A binder at this site on the DUF982 domain-containing protein from Rhizobiaceae has to satisfy a mixed, largely helical surface, where hydrophobic side chains lie among charges and amides that are costly to bury without a partner. All structures and outcomes here were computed, and none was checked by experiment.

Target sequence: MHVHSWKPAVEIEIGLGKYRHIATVEDAARQLLGDWPSSGKAFVRAQQACLDAIEEKASTDRARKAFIDACREADIFVRN

Starting antibody Fv: VH: QVQLQESGPGLVKPSETLSLTCSVSGASMSDHLLIWIRQPAGKGLEWIGRFIIGENPNYNPSLRSRVTMSVDTSKNQFSLKLTSVTAADTAVYYCARDSIADLLRGENDYWGQGTLVTVSS VL: DIQMTQSPATLSASVGDRVSITCRASQSVYNYLAWYQQKPGKAPKLLIYKASNLQSGVPSRFSGSGSGSEFTLTISSLQPDDFAIYYCQQLLSNPWTFGQGTKVEIK

In silico complex, binder last:
């Protein structure tokens, strides 16, 4: 099964001072399908963008940008 | 080809723990969601929870205090424990397994056959 | 929790009839809506995903429509194999919730 990587990785805060390294579309999808704290427009767009990237209908960079937007909507801190 | 089979005791006493195992054959559990759903007799379906190996499980809030899901990768099995059961927990229990892509599409189509668990004194 | 309400609870119909089942969500679920068919003693079978997409192997007489909070499953010409219980499910937010079911039975 192909892994759909992106660069640079997205680092998201998962606890006090703890970060998760999200470097693939599949890892981002796991976050969205897991215990994700919101279900708004950016969340929906991120899931679709991840699906489109997995099906190779759109770029992994589009999925990366959509995932960051979903993080912002959910008030999840993304660090540089 | 891919087969899911639930197993466990058919009868559980009130206040005890219900324990079920889902055996997966013909495929890996890695990179898939592992799911439990139940259905009381003559009633609707209730989602219990989902789990991806390496991630925290996501449980139905109504059951969260009593539910634990776990996995045994060496046996290709995943399990459900539900504590402090009552007659209201009598149901057919289903396991399911779906790829991430399938769930992003809104598909949930790989179900086991179900196993009846009766909670009776 | 997002509540899913189906109507009718029971639908009596004849072979060849066009039947429709509705599903209402207590808040928008966008198009994150699936329809299932369940026959006695068997697990539910997926018919429709993402509100309107027909699952592979499902006959074309089944169709889904709607978005947001109102959804419809339609069987254009009811067949003997279609007498079953039908459920909708939202897959937008935790907990994933099902409608209470609609029994389609022979008139």
């Amino acid at each position: 099964m192909h892994v759909h990587s992106w660069k640079p990785a997205v680092e998201i805060e998962i606890g006090l001072g703890k970060y998760r390294h999200i470097a693939t579309v599949e890892d981002a999808a796991r976050q969205l399908l897991g215990d994700w704290p919101s279900s708004g427009k950016a969340f929906v767009r991120a899931q679709q963008a991840c699906l489109d990237a997995i099906e190779e209908k759109a770029s992994t960079d589009r999925a990366r940008k959509a995932f960051i937007d979903a993080c912002r909507e959910a008030d999840i801190f993304v660090r540089n | 080809q891919v087969q899911l089979q639930e197993s466990g005791p058919g009868l559980v006493k009130p206040s005890e723990t219900l324990s079920l195992t889902c055996s997966v054959s013909g495929a890996s559990m890695s990179d898939h969601l592992l799911i439990w759903i139940r259905q009381p007799a003559g009633k609707g379906l209730e989602w219990i929870g989902r789990f991806i190996i390496g991630e925290n499980p996501n449980y139905n809030p109504s059951l969260r205090s009593r539910v634990t899901m776990s996995v045994d990768t060496s046996k290709n099995q995943f399990s459900l424990k539900l504590t402090s059961v009552t007659a209201a927990d009598t149901a057919v229990y289903y396991c399911a397994r779906d790829s991430i892509a399938d769930l992003l599409r809104g598909e949930n189509d790989y179900w086991g056959q179900g196993t009846l668990v009766t909670v009776s004194s | 929790d997002i509540q899913m309400t189906q109507s009718p609870a029971t639908l009596s119909a004849s072979v060849g009839d066009r039947v429709s089942i509705t599903c209402r969500a207590s808040q928008s679920v966008y198009n994150y809506l699936a329809w299932y068919q369940q026959k006695p003693g068997k697990a539910p079978k997926l018919l429709i995903y993402k509100a309107s997409n027909l699952q592979s192997g499902v006959p074309s007489r089944f169709s889904g429509s709607g978005s947001g909070s109102e959804f419809t499953l339609t069987i254009s010409s009811l067949q003997p194999d279609d007498f079953a219980i039908y459920y909708c499910q939202q897959l937008l937010s935790n907990p994933w919730t099902f409608g209470q079911g609609t029994k389609v039975e022979i008139k």

Numbering is sequential along each chain; binder residues are marked VH or VL, and all others are the target's.

The first candidate changed VH Ile100 to Thr, VL Tyr30 to Phe and VL Tyr32 to Leu. The CDR-H3 isoleucine had rested on Arg30 and Leu33, and both CDR-L1 tyrosines on Val44, with VL Tyr32 hydrogen-bonding to Gln47. Predicted binding was greatly reduced. No reliable pose emerged, perhaps because both chains gave up packing at once.

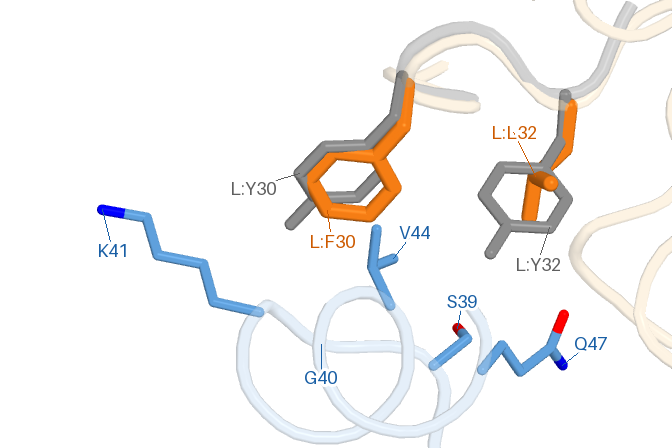
VL Tyr30 to Phe and VL Tyr32 to Leu, overlaid on the earlier pose, with old side chains gray, new ones orange, and target Lys41, Val44 and Gln47 blue. Throughout, dashed lines are the polar contacts of just the one model drawn; a bond that most other predictions lack is treated as absent in the text.

VH Asp109 to Phe altered a CDR-H3 residue with no lasting target contact. It was predicted to be beneficial and became the reference, the design used for further edits and comparisons. The phenylalanine made no lasting contact either, so the contacts left the gain unexplained.

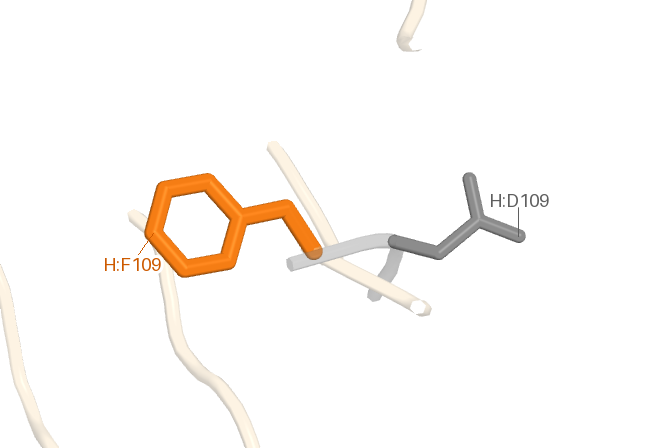
VH Asp109 to Phe, with no target residue close enough to draw.

Next came VH Leu103 to Gly, VL Tyr30 to Phe and VL Leu92 to Asp. The CDR-H3 leucine had met Leu33, the tyrosine Lys41 and Val44, and the CDR-L3 leucine Ser39 and Phe43. The set was expected to reduce affinity sharply. The pose shifted, hydrogen bonds to Gly34 and Asp35 disappeared, and the phenylalanine kept only Val44. Glycine and aspartate only grazed their partners, suggesting that these patches needed nonpolar bulk.

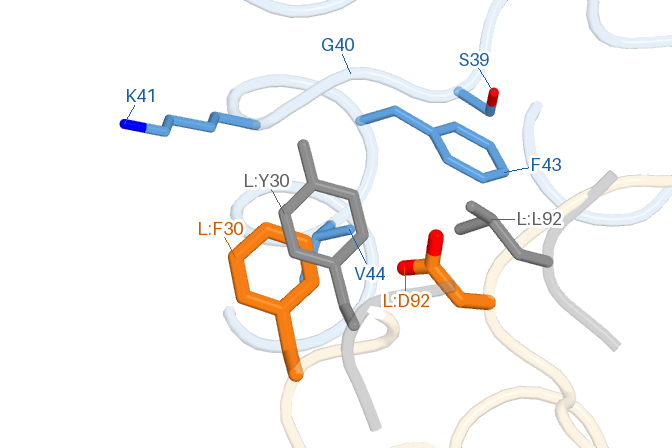
VL Tyr30 to Phe and VL Leu92 to Asp beside Ser39, Lys41, Phe43 and Val44.

VH Arg50 to Leu was paired with VH Leu104 to Ala. The CDR-H2 arginine had hydrogen-bonded to the backbone of Leu33 and Gly34, while the CDR-H3 leucine sat among Leu33, Gln47 and Leu51. The pair was predicted to be strongly deleterious. The arginine's bonds vanished and alanine fell short of the target, losses that new contacts elsewhere apparently could not repay.

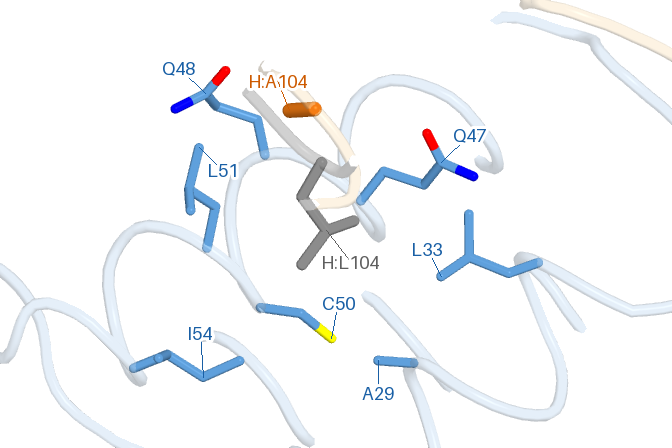
VH Leu104 to Ala with Leu33, Gln47, Cys50 and Leu51.

VL Tyr30 to Val, alone, replaced the ring lying against Lys41 and Val44. Predicted binding was essentially unchanged, and the reference stayed. Valine retained Val44, so the ring and its Lys41 contact seemed dispensable.

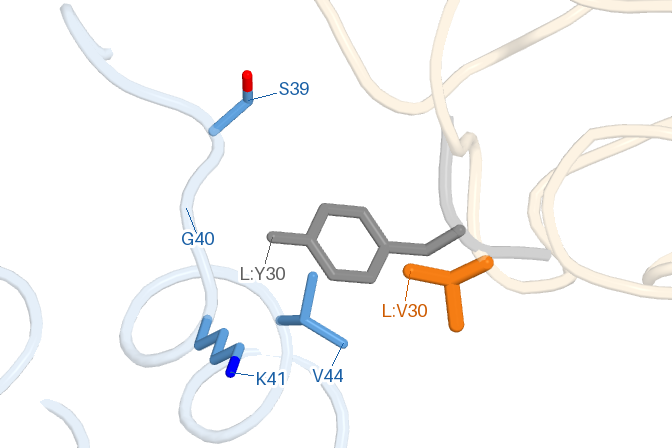
VL Tyr30 to Val near Lys41 and Val44.

Another candidate combined VH Arg105 to Pro with VL Tyr32 to Phe. The CDR-H3 arginine had lain across Leu51 and formed a salt bridge with target Glu55; the tyrosine had engaged Val44 and Gln47. Predicted binding was severely reduced, with no dependable pose. Proline removed the charge and may have bent the loop, while phenylalanine lacked the hydroxyl for Gln47.

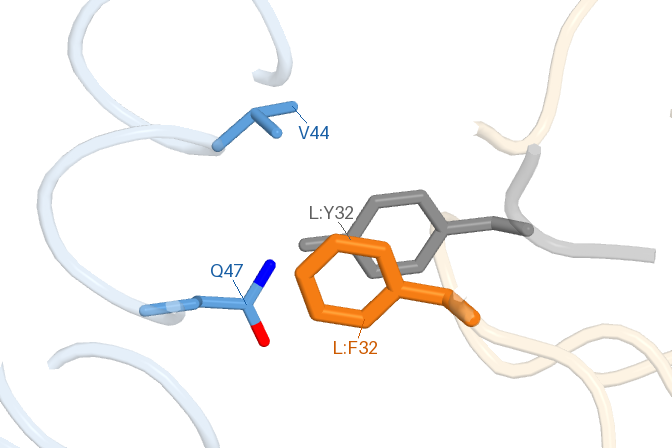
VL Tyr32 to Phe beside Val44 and Gln47.

VH Asn56 to Met, VH Leu103 to Val and VH Leu104 to Pro replaced a CDR-H2 residue skimming Asp35 and two leucines covering target Leu33. They were expected to reduce affinity greatly. The complex could not be placed with confidence; proline in a closely packed stretch of CDR-H3 was a plausible cause, though not isolated.

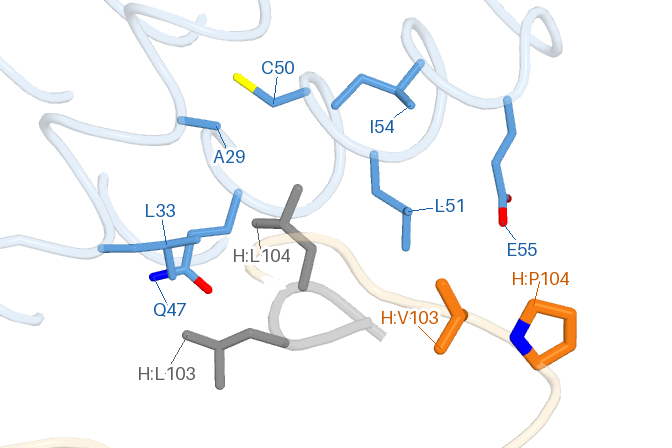
VH Leu104 to Pro and VH Leu103 to Val, overlaid on the earlier pose near Leu33, Gln47 and Leu51.

VH Met29 to Ile, at a CDR-H1 position without steady contact, accompanied VL Tyr30 to Asn, over Lys41 and Val44. The pair was predicted to be neutral and was not kept. Asparagine merely brushed Val44, again suggesting that little depended on this tyrosine.

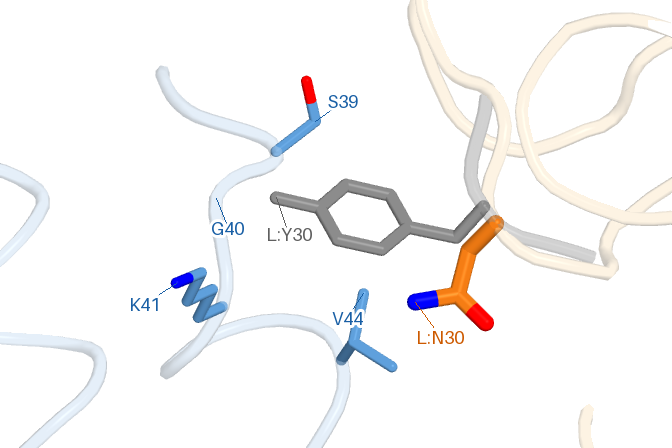
VL Tyr30 to Asn near Lys41 and Val44.

VH Asn58 to Ala and VH Ile100 to Phe changed a CDR-H2 hydrogen-bond partner of Asp35 and a neighbor of target Leu33. Predicted binding was about unchanged, leaving the reference in place. Alanine rested against Asp35 and phenylalanine reached Arg30 as well as Leu33. Either both edits mattered little or their effects canceled.

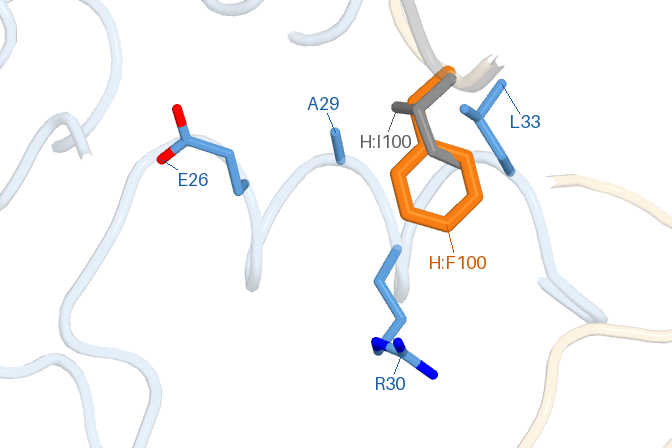
VH Ile100 to Phe with Arg30 and Leu33.

VH Ile100 to Trp revisited that Leu33 contact, together with VL Ser93 to Leu in CDR-L3, at the fringe of Ser39. This candidate was predicted to be highly deleterious. Tryptophan spread over Glu26, Ala29, Arg30, Leu33 and Ile54, while the new leucine stayed peripheral. The indole may have crowded the helix, but the contacts alone did not explain the loss.

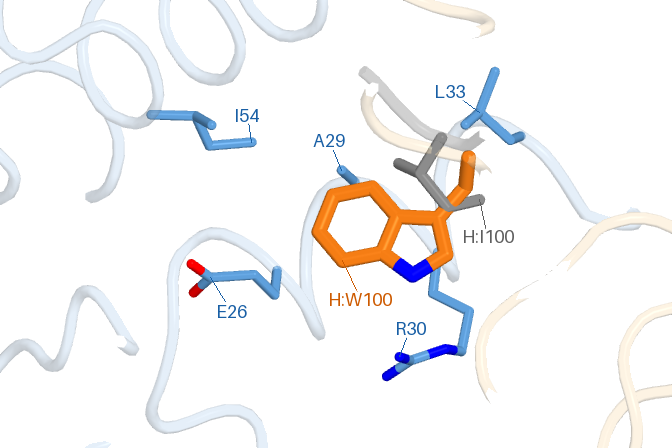
VH Ile100 to Trp with Glu26, Ala29, Arg30, Leu33 and Ile54.

VH Ile52 to Lys, VH Leu104 to Ile and VL Tyr32 to Ala followed. The CDR-H2 isoleucine had touched Arg30 and Leu33, and the other two had flanked Gln47. Predicted binding was much reduced, and the pose was uncertain. Repulsion between lysine and Arg30, altered branching in CDR-H3 and the missing ring could each have contributed.

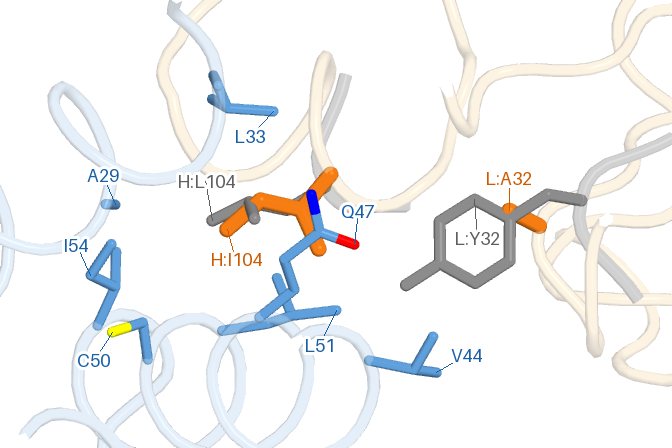
VH Leu104 to Ile and VL Tyr32 to Ala with Leu33, Val44, Gln47 and Leu51.

VH Leu33 to Met in CDR-H1, VH Arg50 to His and VH Ile100 to Met surrounded target Leu33, which the old residues had respectively grazed, hydrogen-bonded and packed against. The trio was expected to reduce affinity. Both methionines added packing, but histidine made neither of arginine's backbone bonds and VH Asn58 lost its bond to Asp35. Extra nonpolar contact seemed a poor substitute.

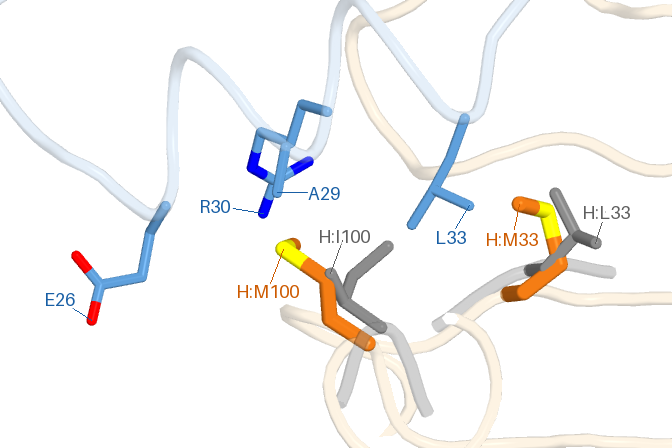
VH Ile100 to Met and VH Leu33 to Met with target Glu26, Ala29, Arg30 and Leu33.

Within CDR-H3, VH Leu103 to Ile reshaped a Leu33 contact, and VH Glu107 to Lys reversed a charge with no steady target partner. Predicted binding was improved, making this the reference. Isoleucine kept Leu33 and lysine remained unengaged. Elsewhere, VH Leu33 settled onto target Leu33 and VL Lys50 hydrogen-bonded to Gln48, while bonds to Asp35 and Gln47 lapsed. The benefit may have been indirect, and neither edit could be credited alone.

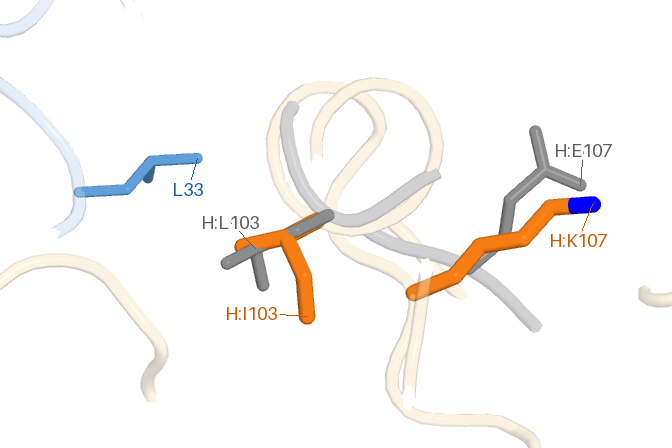
VH Leu103 to Ile and VH Glu107 to Lys with target Leu33.

VH Leu33 to Ile, VH Arg50 to Lys and VH Glu55 to Asp were conservative exchanges. The leucine had contacted target Leu33, the arginine the Leu33 and Gly34 backbone, and the CDR-H2 glutamate Arg20, Arg30 and Gln31. The combination was expected to enhance affinity and became the reference. Isoleucine made only glancing contact, and lysine preserved the Leu33 backbone bond. Aspartate took over the Arg30 salt bridge from VH Asp31, and the VH Ile53 backbone also bonded to Arg30. A better fit around that arginine was a likely contributor.

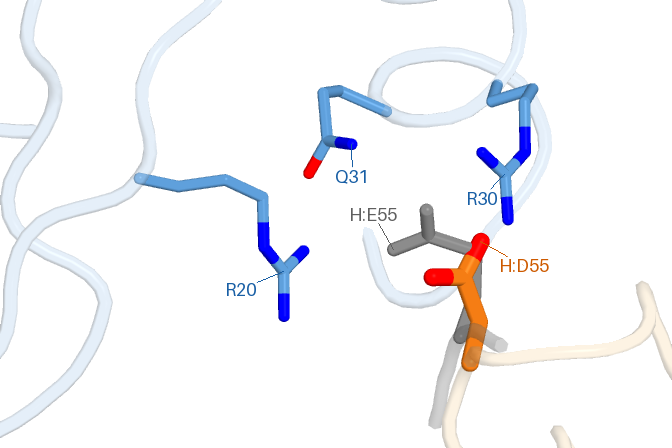
VH Glu55 to Asp with Arg20, Arg30 and Gln31.

VH Leu104 to Pro, VL Tyr32 to Lys and VL Leu92 to Lys replaced residues packed around Leu51, Val44 and Phe43, respectively. They were predicted to be severely deleterious. No convincing pose was found, plausibly because charges now faced hydrophobic surface and proline constrained CDR-H3.

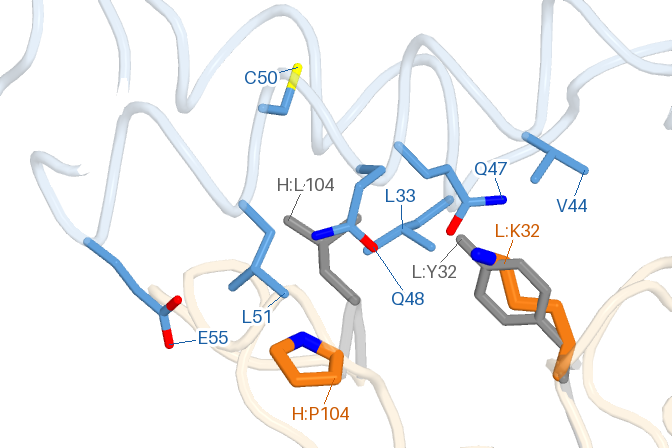
VH Leu104 to Pro and VL Tyr32 to Lys, overlaid on the earlier pose near Leu33, Val44, Gln47 and Leu51.

VH Arg105 to Phe, VL Lys50 to His in CDR-L2 and VL Asn94 to His in CDR-L3 exchanged the polar partners of target Glu55, Gln48 and the Gly34 backbone. Predicted binding was steeply reduced. Phenylalanine still covered Leu51, but those polar links were gone, as were the CDR-H2 bonds to Arg30. Restored bonds from VH Asp31 and VL Tyr32 apparently could not compensate.

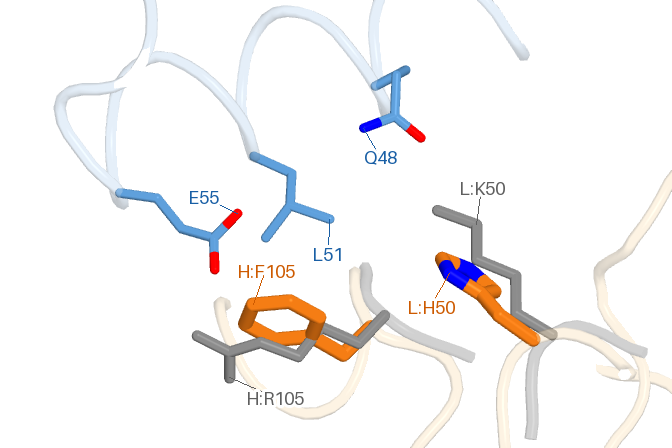
VH Arg105 to Phe and VL Lys50 to His with target Gln48, Leu51 and Glu55.

The best design thus carried VH Ile33, VH Lys50, VH Asp55, VH Ile103, VH Lys107 and VH Phe109, with VL unaltered. Its interface was confidently modeled, and predicted binding was greatly improved over the start.

Final sequence: VH: QVQLQESGPGLVKPSETLSLTCSVSGASMSDHILIWIRQPAGKGLEWIGKFIIGDNPNYNPSLRSRVTMSVDTSKNQFSLKLTSVTAADTAVYYCARDSIADILRGKNFYWGQGTLVTVSS VL: DIQMTQSPATLSASVGDRVSITCRASQSVYNYLAWYQQKPGKAPKLLIYKASNLQSGVPSRFSGSGSGSEFTLTISSLQPDDFAIYYCQQLLSNPWTFGQGTKVEIK

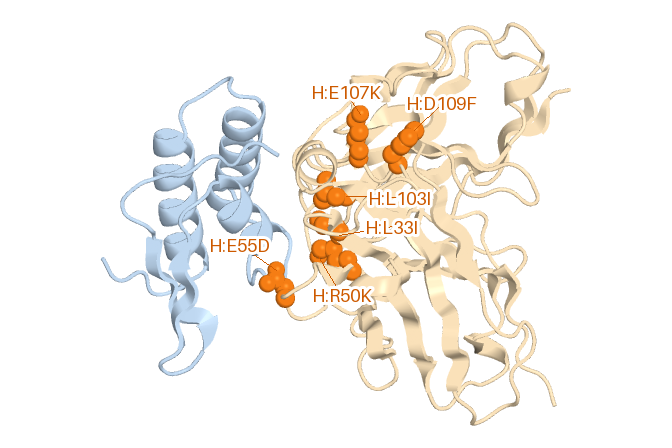
The final complex, with the target pale blue, the binder pale orange and side chains differing from the start as orange spheres.

Overall, the predictions favored an aliphatic center, with VH Ile103 and VH Leu104 covering the patch formed by target Leu33 and Leu51, flanked by the VL Tyr32 ring on Val44 and Gln47 and by VL Leu92 on Phe43. Around it they favored matched polar partners: a long basic donor at VH position 50 for the Leu33 backbone, an acid near Arg30, VH Arg105 for target Glu55, and VL Lys50 and VL Asn94 for Gln48 and Gly34. VL position 30 tolerated smaller residues, and two improving candidates removed CDR-H3 acids lacking steady target contact. Judging from combined edits, the predictions disfavored proline or very small residues in the contacting stretch of CDR-H3, charges against hydrophobic patches, tryptophan at VH position 100, and trading the polar bonds of VH positions 50 and 105 for packing.